Client: The target is a NUDIX domain-containing protein from Niallia taxi: MNEVFGEKVTNSHYCYRKDVYAVTLLEGKVMTVLNSHGHYFLPGGGVEVGESNLDCLAREVLEETGYTLEKAKYIGNASNYFTSLKNNPIHNDGYFYLTSIGECVQNPMETEYCMEWVDVKKSLSLLIHSHHVWAVKKAALKNL

The starting minibinder is: MDYTEVERVDLNFDALMDGEGFSKEQKREYLALFRRMRAESDDENERQVAEIFIEEIEALLRQ

Predicted complex (target, then binder):
């Protein structure tokens, strides 16, 4: 089932991007990443050519947080439509996974992000993307 | 017991949160379940999740 968020402008040509995202829940908190502008995201990113969703997810979690990915259960797909600051219409086609992490095996390679554990309820107002908020709610219900 | 009912409905998260999914009466049933969970659960994490869905369902029912 594909949920759609954001404002899709009729007759616009949207630049498509397939992203995968991790919803890691632990002790009432969700794992997030915070950029230098104060924006909160779920760990994740764009699937590269020749890369499976799970390989991408493991790579992005490792790069952004330093943690290995242990388990991933697909929980759904949701899209977000927005116009970038450079006036590019973007279709972010997100695939979301309920995840568990393993060991921290390195410092994060992404210098502009800082990993942060955030209370699940607080994350719903902090996460900048509506389809991330949706995914956290869905994962939280499933994880009961 | 009550959590088993929530788990079965977890397969229907979209129906619960969609305005055209579950009826108002079904939504009220889940609201009662989450209110009971908030009041009775020994698990702080379960109470937090219950509070989230109480607020969401209350907002949907006010529309």
């Amino acid at each position: 089932m594909n949920e759609v968020f954001g404002e899709k402008v009729t007759n616009s040509h949207y630049c498509y991007r397939k992203d995968v995202y991790a919803v890691t829940l632990l002790e009432g908190k969700v794992m997030t990443v915070l950029n230098s502008h104060g924006h909160y995201f779920l760990p994740g990113g764009g699937v590269e050519v020749g890369e499976s969703n799970l390989d991408c997810l493991a790579r992005e979690v490792l790069e952004e947080t330093g943690y290995t990915l242990e388990k991933a259960k697909y929980i759904g797909n949701a899209s977000n439509y927005f116009t970038s600051l450079k006036n590019n219409p973007i279709h972010n086609d997100g695939y979301f996974y309920l995840t568990s992490i393993g060991e921290c095996v390195q410092n994060p390679m992404e210098t502009e992000y800082c990993m942060e554990w955030v209370d699940v309820k607080k994350s719903l107002s902090l996460l900048i993307h509506s389809h991330h908020v949706w995914a956290v709610k869905k994962a939280a219900l499933k994880n009961l | 017991m009550d959590y088993t009912e929530v788990e079965r409905v977890d397969l229907n998260f979209d129906a619960l949160m969609d305005g055209e999914g579950f009826s108002k009466e079904q939504k009220r049933e889940y609201l009662a379940l989450f209110r009971r969970m908030r009041a009775e659960s020994d698990d702080e994490n379960e109470r937090q999740v219950a509070e989230i869905f109480i607020e969401e369902i209350e907002a949907l029912l006010r529309q």

Consultant: All structures and outcomes here come from comparing computed models, and none is measured.

Client: In the first trial, do the binder mutations Gln48 to Tyr and Ile52 to Leu weaken or strengthen the association?

Consultant: Neither, by prediction, so the starting design stays. Tyr48 gives up hydrogen bonds to the target backbone at Gly28 and Val120 but gains one to Asp119, perhaps an even trade. Leu52, similar in size to isoleucine, still rests against target Lys121 and Leu124.

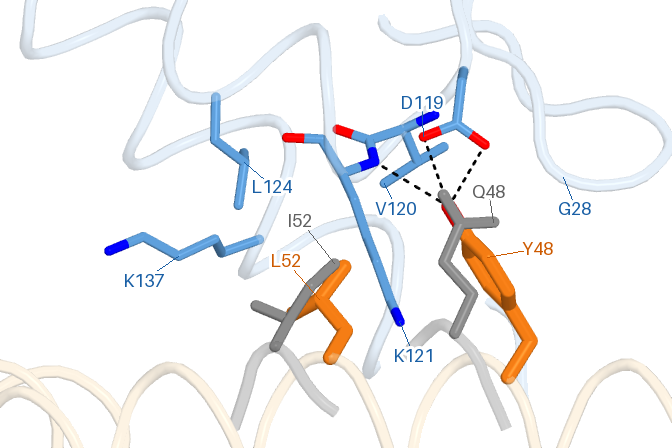
Gln48 to Tyr and Ile52 to Leu, with old side chains gray, new ones orange, and target residues including Asp119, Lys121 and Leu124 blue. These views use one predicted model apiece and draw its polar contacts as dashes; the text goes by what most predictions agree on, which may be fewer bonds.

Client: Describe the effect of Leu11 to Ala, Phe13 to Tyr and Arg36 to Lys.

Consultant: Predicted affinity falls. Positions 11 and 36 make no lasting target contact, and Tyr13 touches the same target residues as phenylalanine: Trp134, Lys137, Lys138 and Leu141. The contacts leave the loss unexplained.

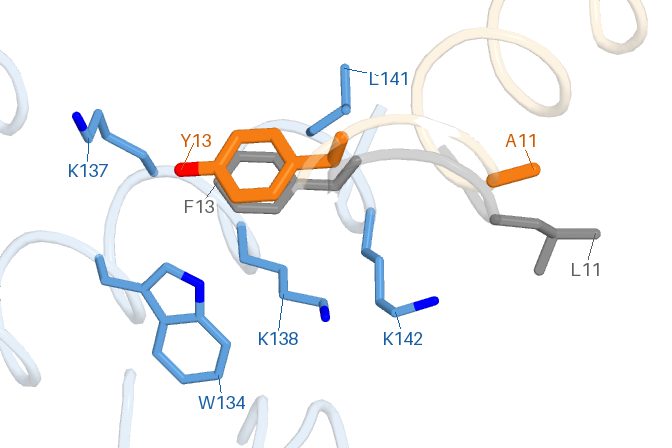
Phe13 to Tyr and Leu11 to Ala, with target Trp134, Lys137, Lys138 and Leu141.

Client: With Tyr3 to Arg, Val6 to Leu and Asn45 to Phe, is binding tighter?

Consultant: Yes, it is predicted to be, and this becomes the best design so far. In helix 3, Asn45 touched target Glu27 and Gly28; Phe45 sacrifices a hydrogen bond but spans Leu25, Gly28, Val120, Ala140, Asn143 and Leu144. In helix 1, two previously idle positions reach target Leu144, Arg3 hydrogen-bonding to its backbone and Leu6 leaning against it. Burying more nonpolar surface probably helps, though no mutation can be credited alone.

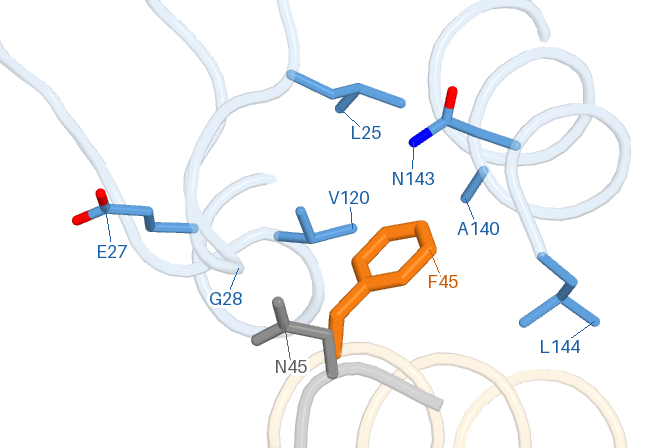
Asn45 to Phe, with target Leu25, Gly28, Val120, Ala140, Asn143 and Leu144.

Client: After Phe45 to Asn, Phe53 to His and Glu56 to Met, does binding go down?

Consultant: Yes, sharply in the prediction, with no reliable binding arrangement. The mutations remove the broad Phe45 contact, make position 53 more polar beside target Leu141, and eliminate the salt bridge from Glu56 to target Lys137. The starting design also had Asn45, so that reversal is probably not the whole cause.

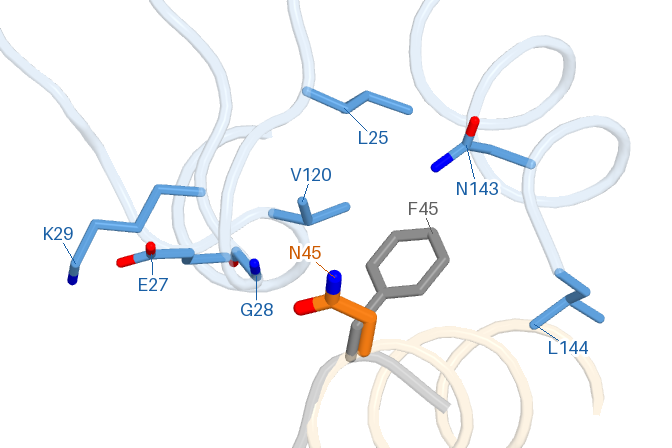
Phe45 to Asn, overlaid on the earlier design's pose, with target Leu25, Gly28, Val120 and Leu144.

Client: True or false: Gln48 to His with Ile52 to Asp binds less tightly than the best design so far.

Consultant: True, predicted binding is far weaker, and the model cannot place the binder with confidence. Gln48 hydrogen-bonded to the target backbone at Gly28, Val120 and Lys121, which a rigid histidine may not manage. Asp52 puts a charge where isoleucine met target Leu124, and burying a charge is usually costly.

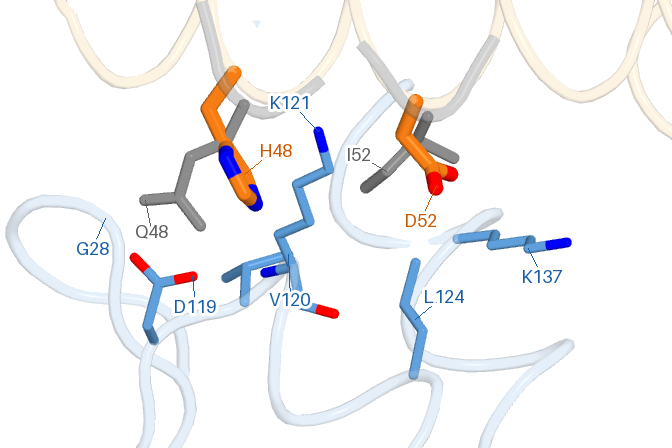
Gln48 to His and Ile52 to Asp, with target Gly28, Val120, Lys121 and Leu124.

Client: Do Phe13 to Tyr, Phe45 to Met and Gln48 to Leu give a tighter hold on the target?

Consultant: No, the predicted hold is weaker. Tyr13 loses target Leu141, Met45 reaches only Ala140 and Leu144, and Leu48 touches Val120 and Lys121 without glutamine's hydrogen bonds. Any of these losses could contribute.

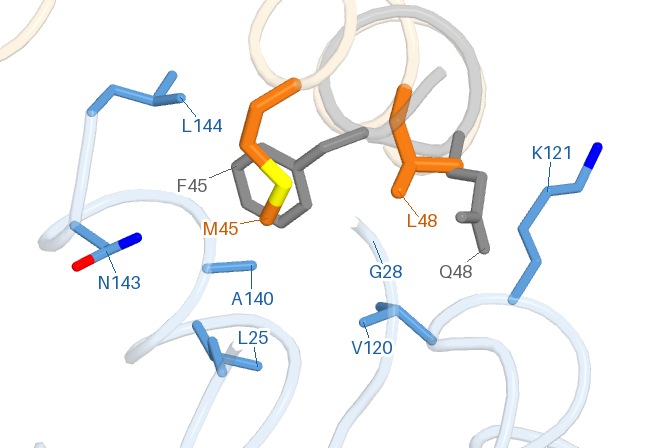
Phe45 to Met and Gln48 to Leu, with target Val120, Lys121, Ala140 and Leu144.

Client: Do Gln48 to Lys, Val49 to Asp and Glu51 to Gln weaken or strengthen the association?

Consultant: They greatly weaken it in the model, leaving no dependable pose. Val49 sat against target Ala140 and Leu144, poor company for a carboxylate. Replacing Gln48 with a positive residue and neutralizing Glu51, both beside target Lys121, may also hurt.

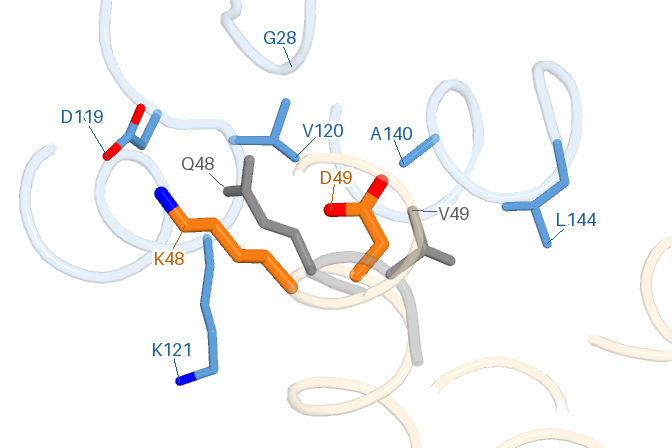
Val49 to Asp and Gln48 to Lys, overlaid on the earlier design's pose, with target Lys121, Ala140 and Leu144.

Client: How does affinity change with Phe13 to Ser, Asp14 to Lys and Phe53 to Met?

Consultant: Predicted affinity drops steeply. Ser13 and Met53 each keep only target Leu141, so the rings' contacts with Trp134, Lys137 and Lys138 disappear. Lys14 removes a like-charge clash with target Glu3 but finds no steady partner, apparently too little compensation.

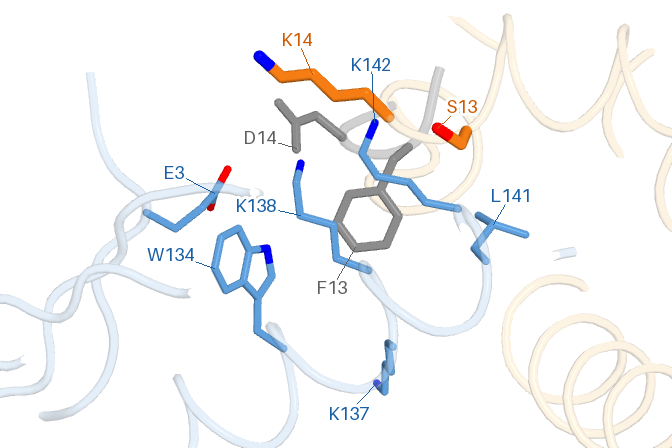
Phe13 to Ser and Asp14 to Lys, with target Glu3, Trp134, Lys137, Lys138 and Leu141.

Client: Does Asp10 to Ser with Glu51 to Asp bind more tightly than the best design so far?

Consultant: Yes, by prediction, and both mutations are carried forward. Ser10 exchanges a salt bridge with target Lys142 for contact with Leu141, while Asp51 stays against Lys121. The binder's Asp14 gains a hydrogen bond to target Trp134 and a salt bridge to Lys138. Helix 1 may sit better, although those Asp14 bonds also appeared in a weaker variant.

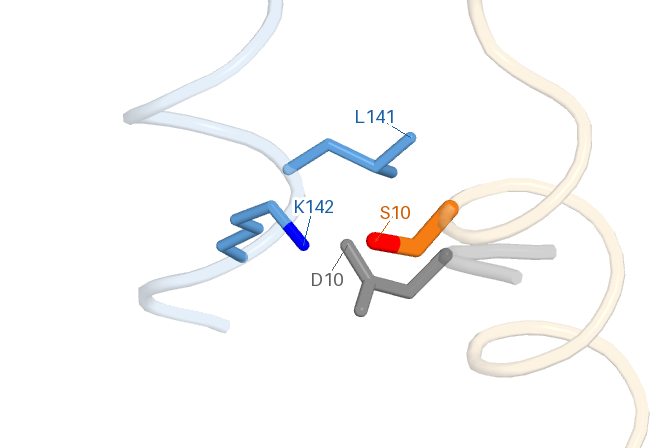
Asp10 to Ser, with target Leu141 and Lys142.

Client: Does binding decline after Glu5 to Met, Ser10 to Asp and Gln48 to Leu?

Consultant: Yes, modelled binding declines. Position 5 stays off the target, and Asp10 recovers its salt bridge to target Lys142. Leu48 again lacks the backbone hydrogen bonds, and the binder's Phe45 slips off target Gly28 and Val120, suggesting that Gln48 helps seat helix 3.

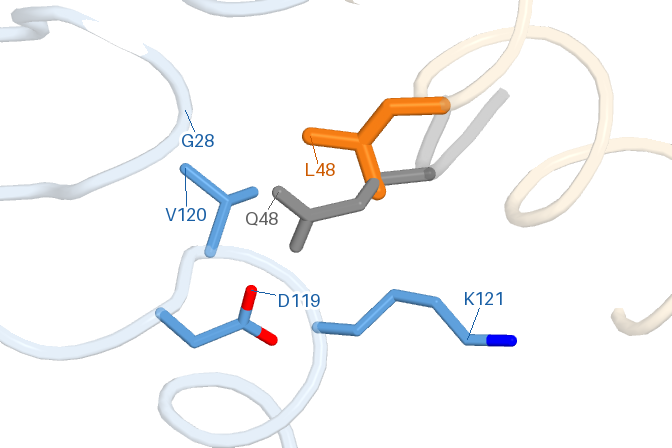
Gln48 to Leu, with target Gly28, Val120 and Lys121.

Client: True or false: Val9 to Thr with Asp51 to Ser binds less tightly.

Consultant: True, much less tightly in the prediction. The more polar Thr9 loses valine's contact with target Leu141. Ser51 still touches target Lys121 but offers no opposite charge. Either could matter, though the drop is large for such modest contact changes.

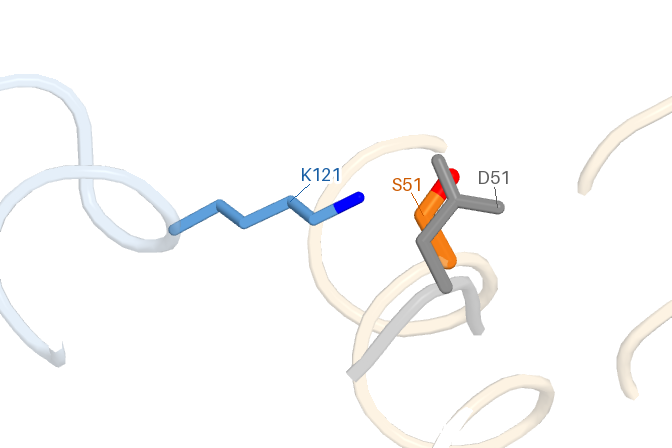
Asp51 to Ser, with target Lys121.

Client: With Gln26 to Thr, Asp42 to Thr and Glu55 to Asp, is the target bound more tightly?

Consultant: No, predicted binding is essentially unchanged, so the best design so far stays. Positions 26 and 42 do not engage the target, and Asp55 preserves the salt bridge to target Lys121. A shorter acid seems sufficient there.

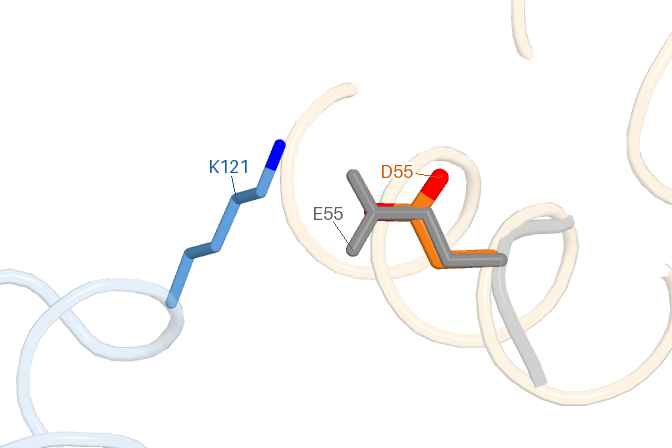
Glu55 to Asp, with target Lys121.

Client: Do Glu46 to Asn and Phe53 to Trp weaken or strengthen the association?

Consultant: They are predicted to weaken it greatly. Asn46 meets target Leu144, which glutamate only grazed, but Trp53 loses Leu141 while keeping Lys137. The binder's Phe13 also leaves target Trp134 and Lys137, and its Leu6 leaves Leu144. The larger ring may push helix 1 out of place.

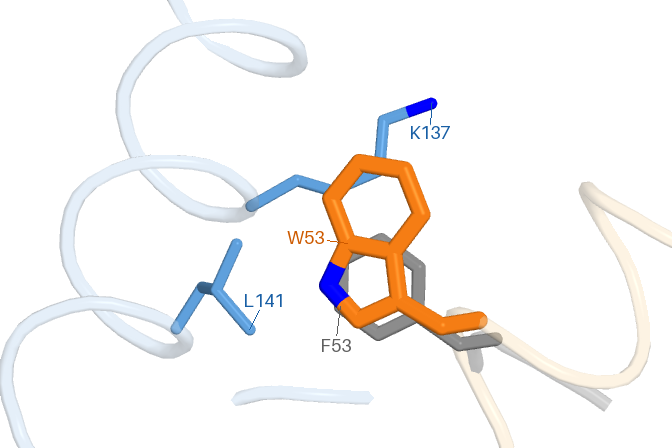
Phe53 to Trp, with target Lys137 and Leu141.

Client: Describe the effect of Glu5 to Met, Lys27 to Leu and Leu33 to Phe.

Consultant: Predicted affinity rises, making this the best design so far. None of these positions steadily touches the target before or after, but the binder's Met1 now meets target Leu144 and its Met17 meets Lys137. The effect may be indirect, through how the helices sit together; the contacts do not establish the cause.

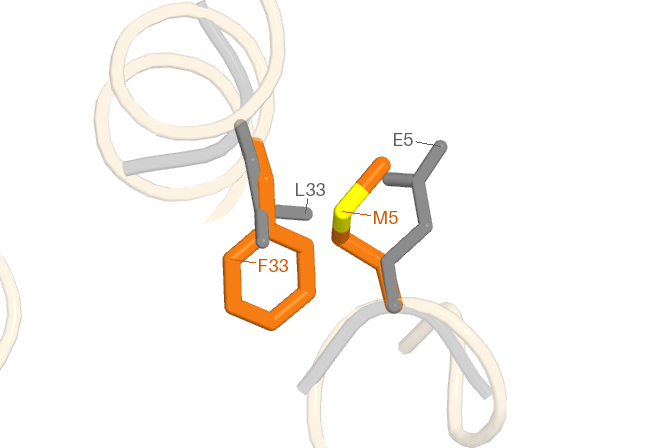
Glu5 to Met and Leu33 to Phe, with no target residue near enough to show.

Client: Is binding tighter with Phe45 to Leu, Glu46 to Trp and Ile52 to Tyr?

Consultant: No, it is predicted to be far weaker. Leu45 keeps target Val120, Asn143 and Leu144 but misses Leu25, Gly28 and Ala140. Trp46 touches only Leu144, as glutamate did. Tyr52 keeps Leu124 but trades Lys121 for a hydrogen bond to Lys137. The added rings apparently cannot replace the lost fit.

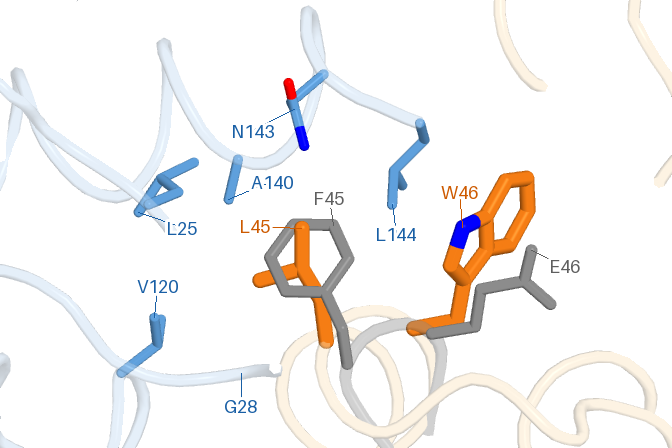
Phe45 to Leu and Glu46 to Trp, with target Leu25, Gly28, Ala140 and Leu144.

Client: After Leu6 to Thr, Asp18 to Asn and Phe45 to Arg, does binding go down?

Consultant: Yes, predicted binding falls a long way. Thr6 only brushes target Leu141 and Leu144, which leucine covered. Arg45 keeps Leu144 and hydrogen-bonds to the Asn143 backbone but abandons the rest of that largely nonpolar patch. Asn18 removes a like charge near target Glu3, seemingly not enough to compensate.

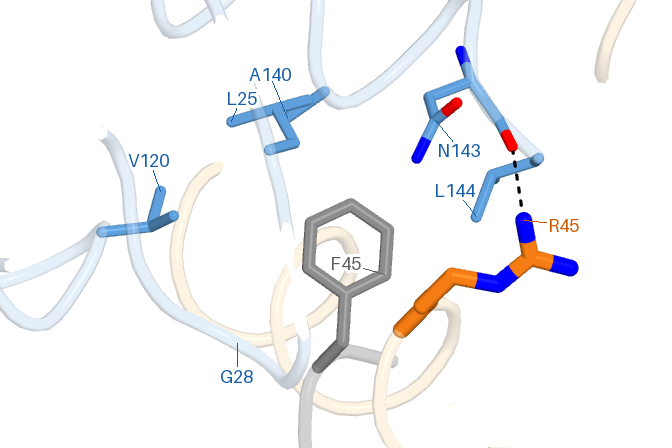
Phe45 to Arg, with target Leu25, Val120, Ala140, Asn143 and Leu144.

Client: Which design is best overall?

Consultant: The one carrying Tyr3 to Arg, Glu5 to Met, Val6 to Leu, Asp10 to Ser, Lys27 to Leu, Leu33 to Phe, Asn45 to Phe and Glu51 to Asp. It is predicted to bind far better than the start, with a confidently modelled interface.

Its sequence is: MDRTMLERVSLNFDALMDGEGFSKEQLREYLAFFRRMRAESDDEFERQVADIFIEEIEALLRQ

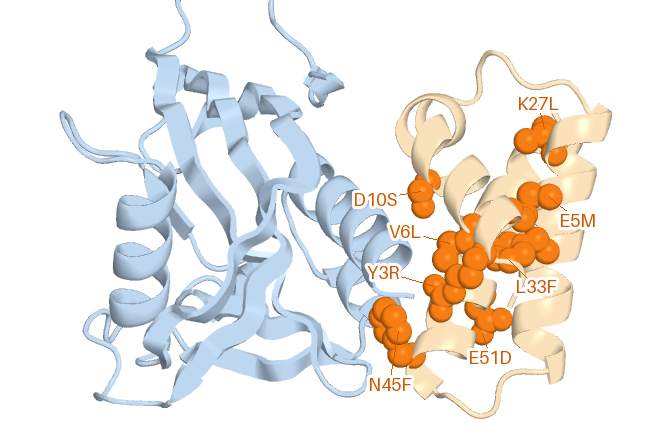
The final complex, with the target pale blue, the binder pale orange and side chains that differ from the start as orange spheres.

Client: What does this target want from a binder?

Consultant: The predictions favor nonpolar cover over target Ala140, Leu141 and Leu144, supplied by the binder's Leu6, Val9, Phe34, Met37 and Val49. They favor phenylalanine at binder positions 13, 45 and 53, with Phe45 reaching across to target Leu25 and Val120, and isoleucine or leucine at 52, against target Leu124.

Around that core, they favor Gln48 for hydrogen bonds to the target backbone, though tyrosine was tolerated alongside Leu52. Acids suit the target's lysines: binder positions 51 and 55 beside Lys121, 56 beside Lys137 and 14 beside Lys138. The salt bridge to Lys142 appears dispensable.

They disfavor polar or charged side chains at binder positions 6, 9, 45, 49 and 52, leucine at 48, and shrinking or enlarging the three key phenylalanines. Since every trial combines mutations, each single-position preference remains an inference.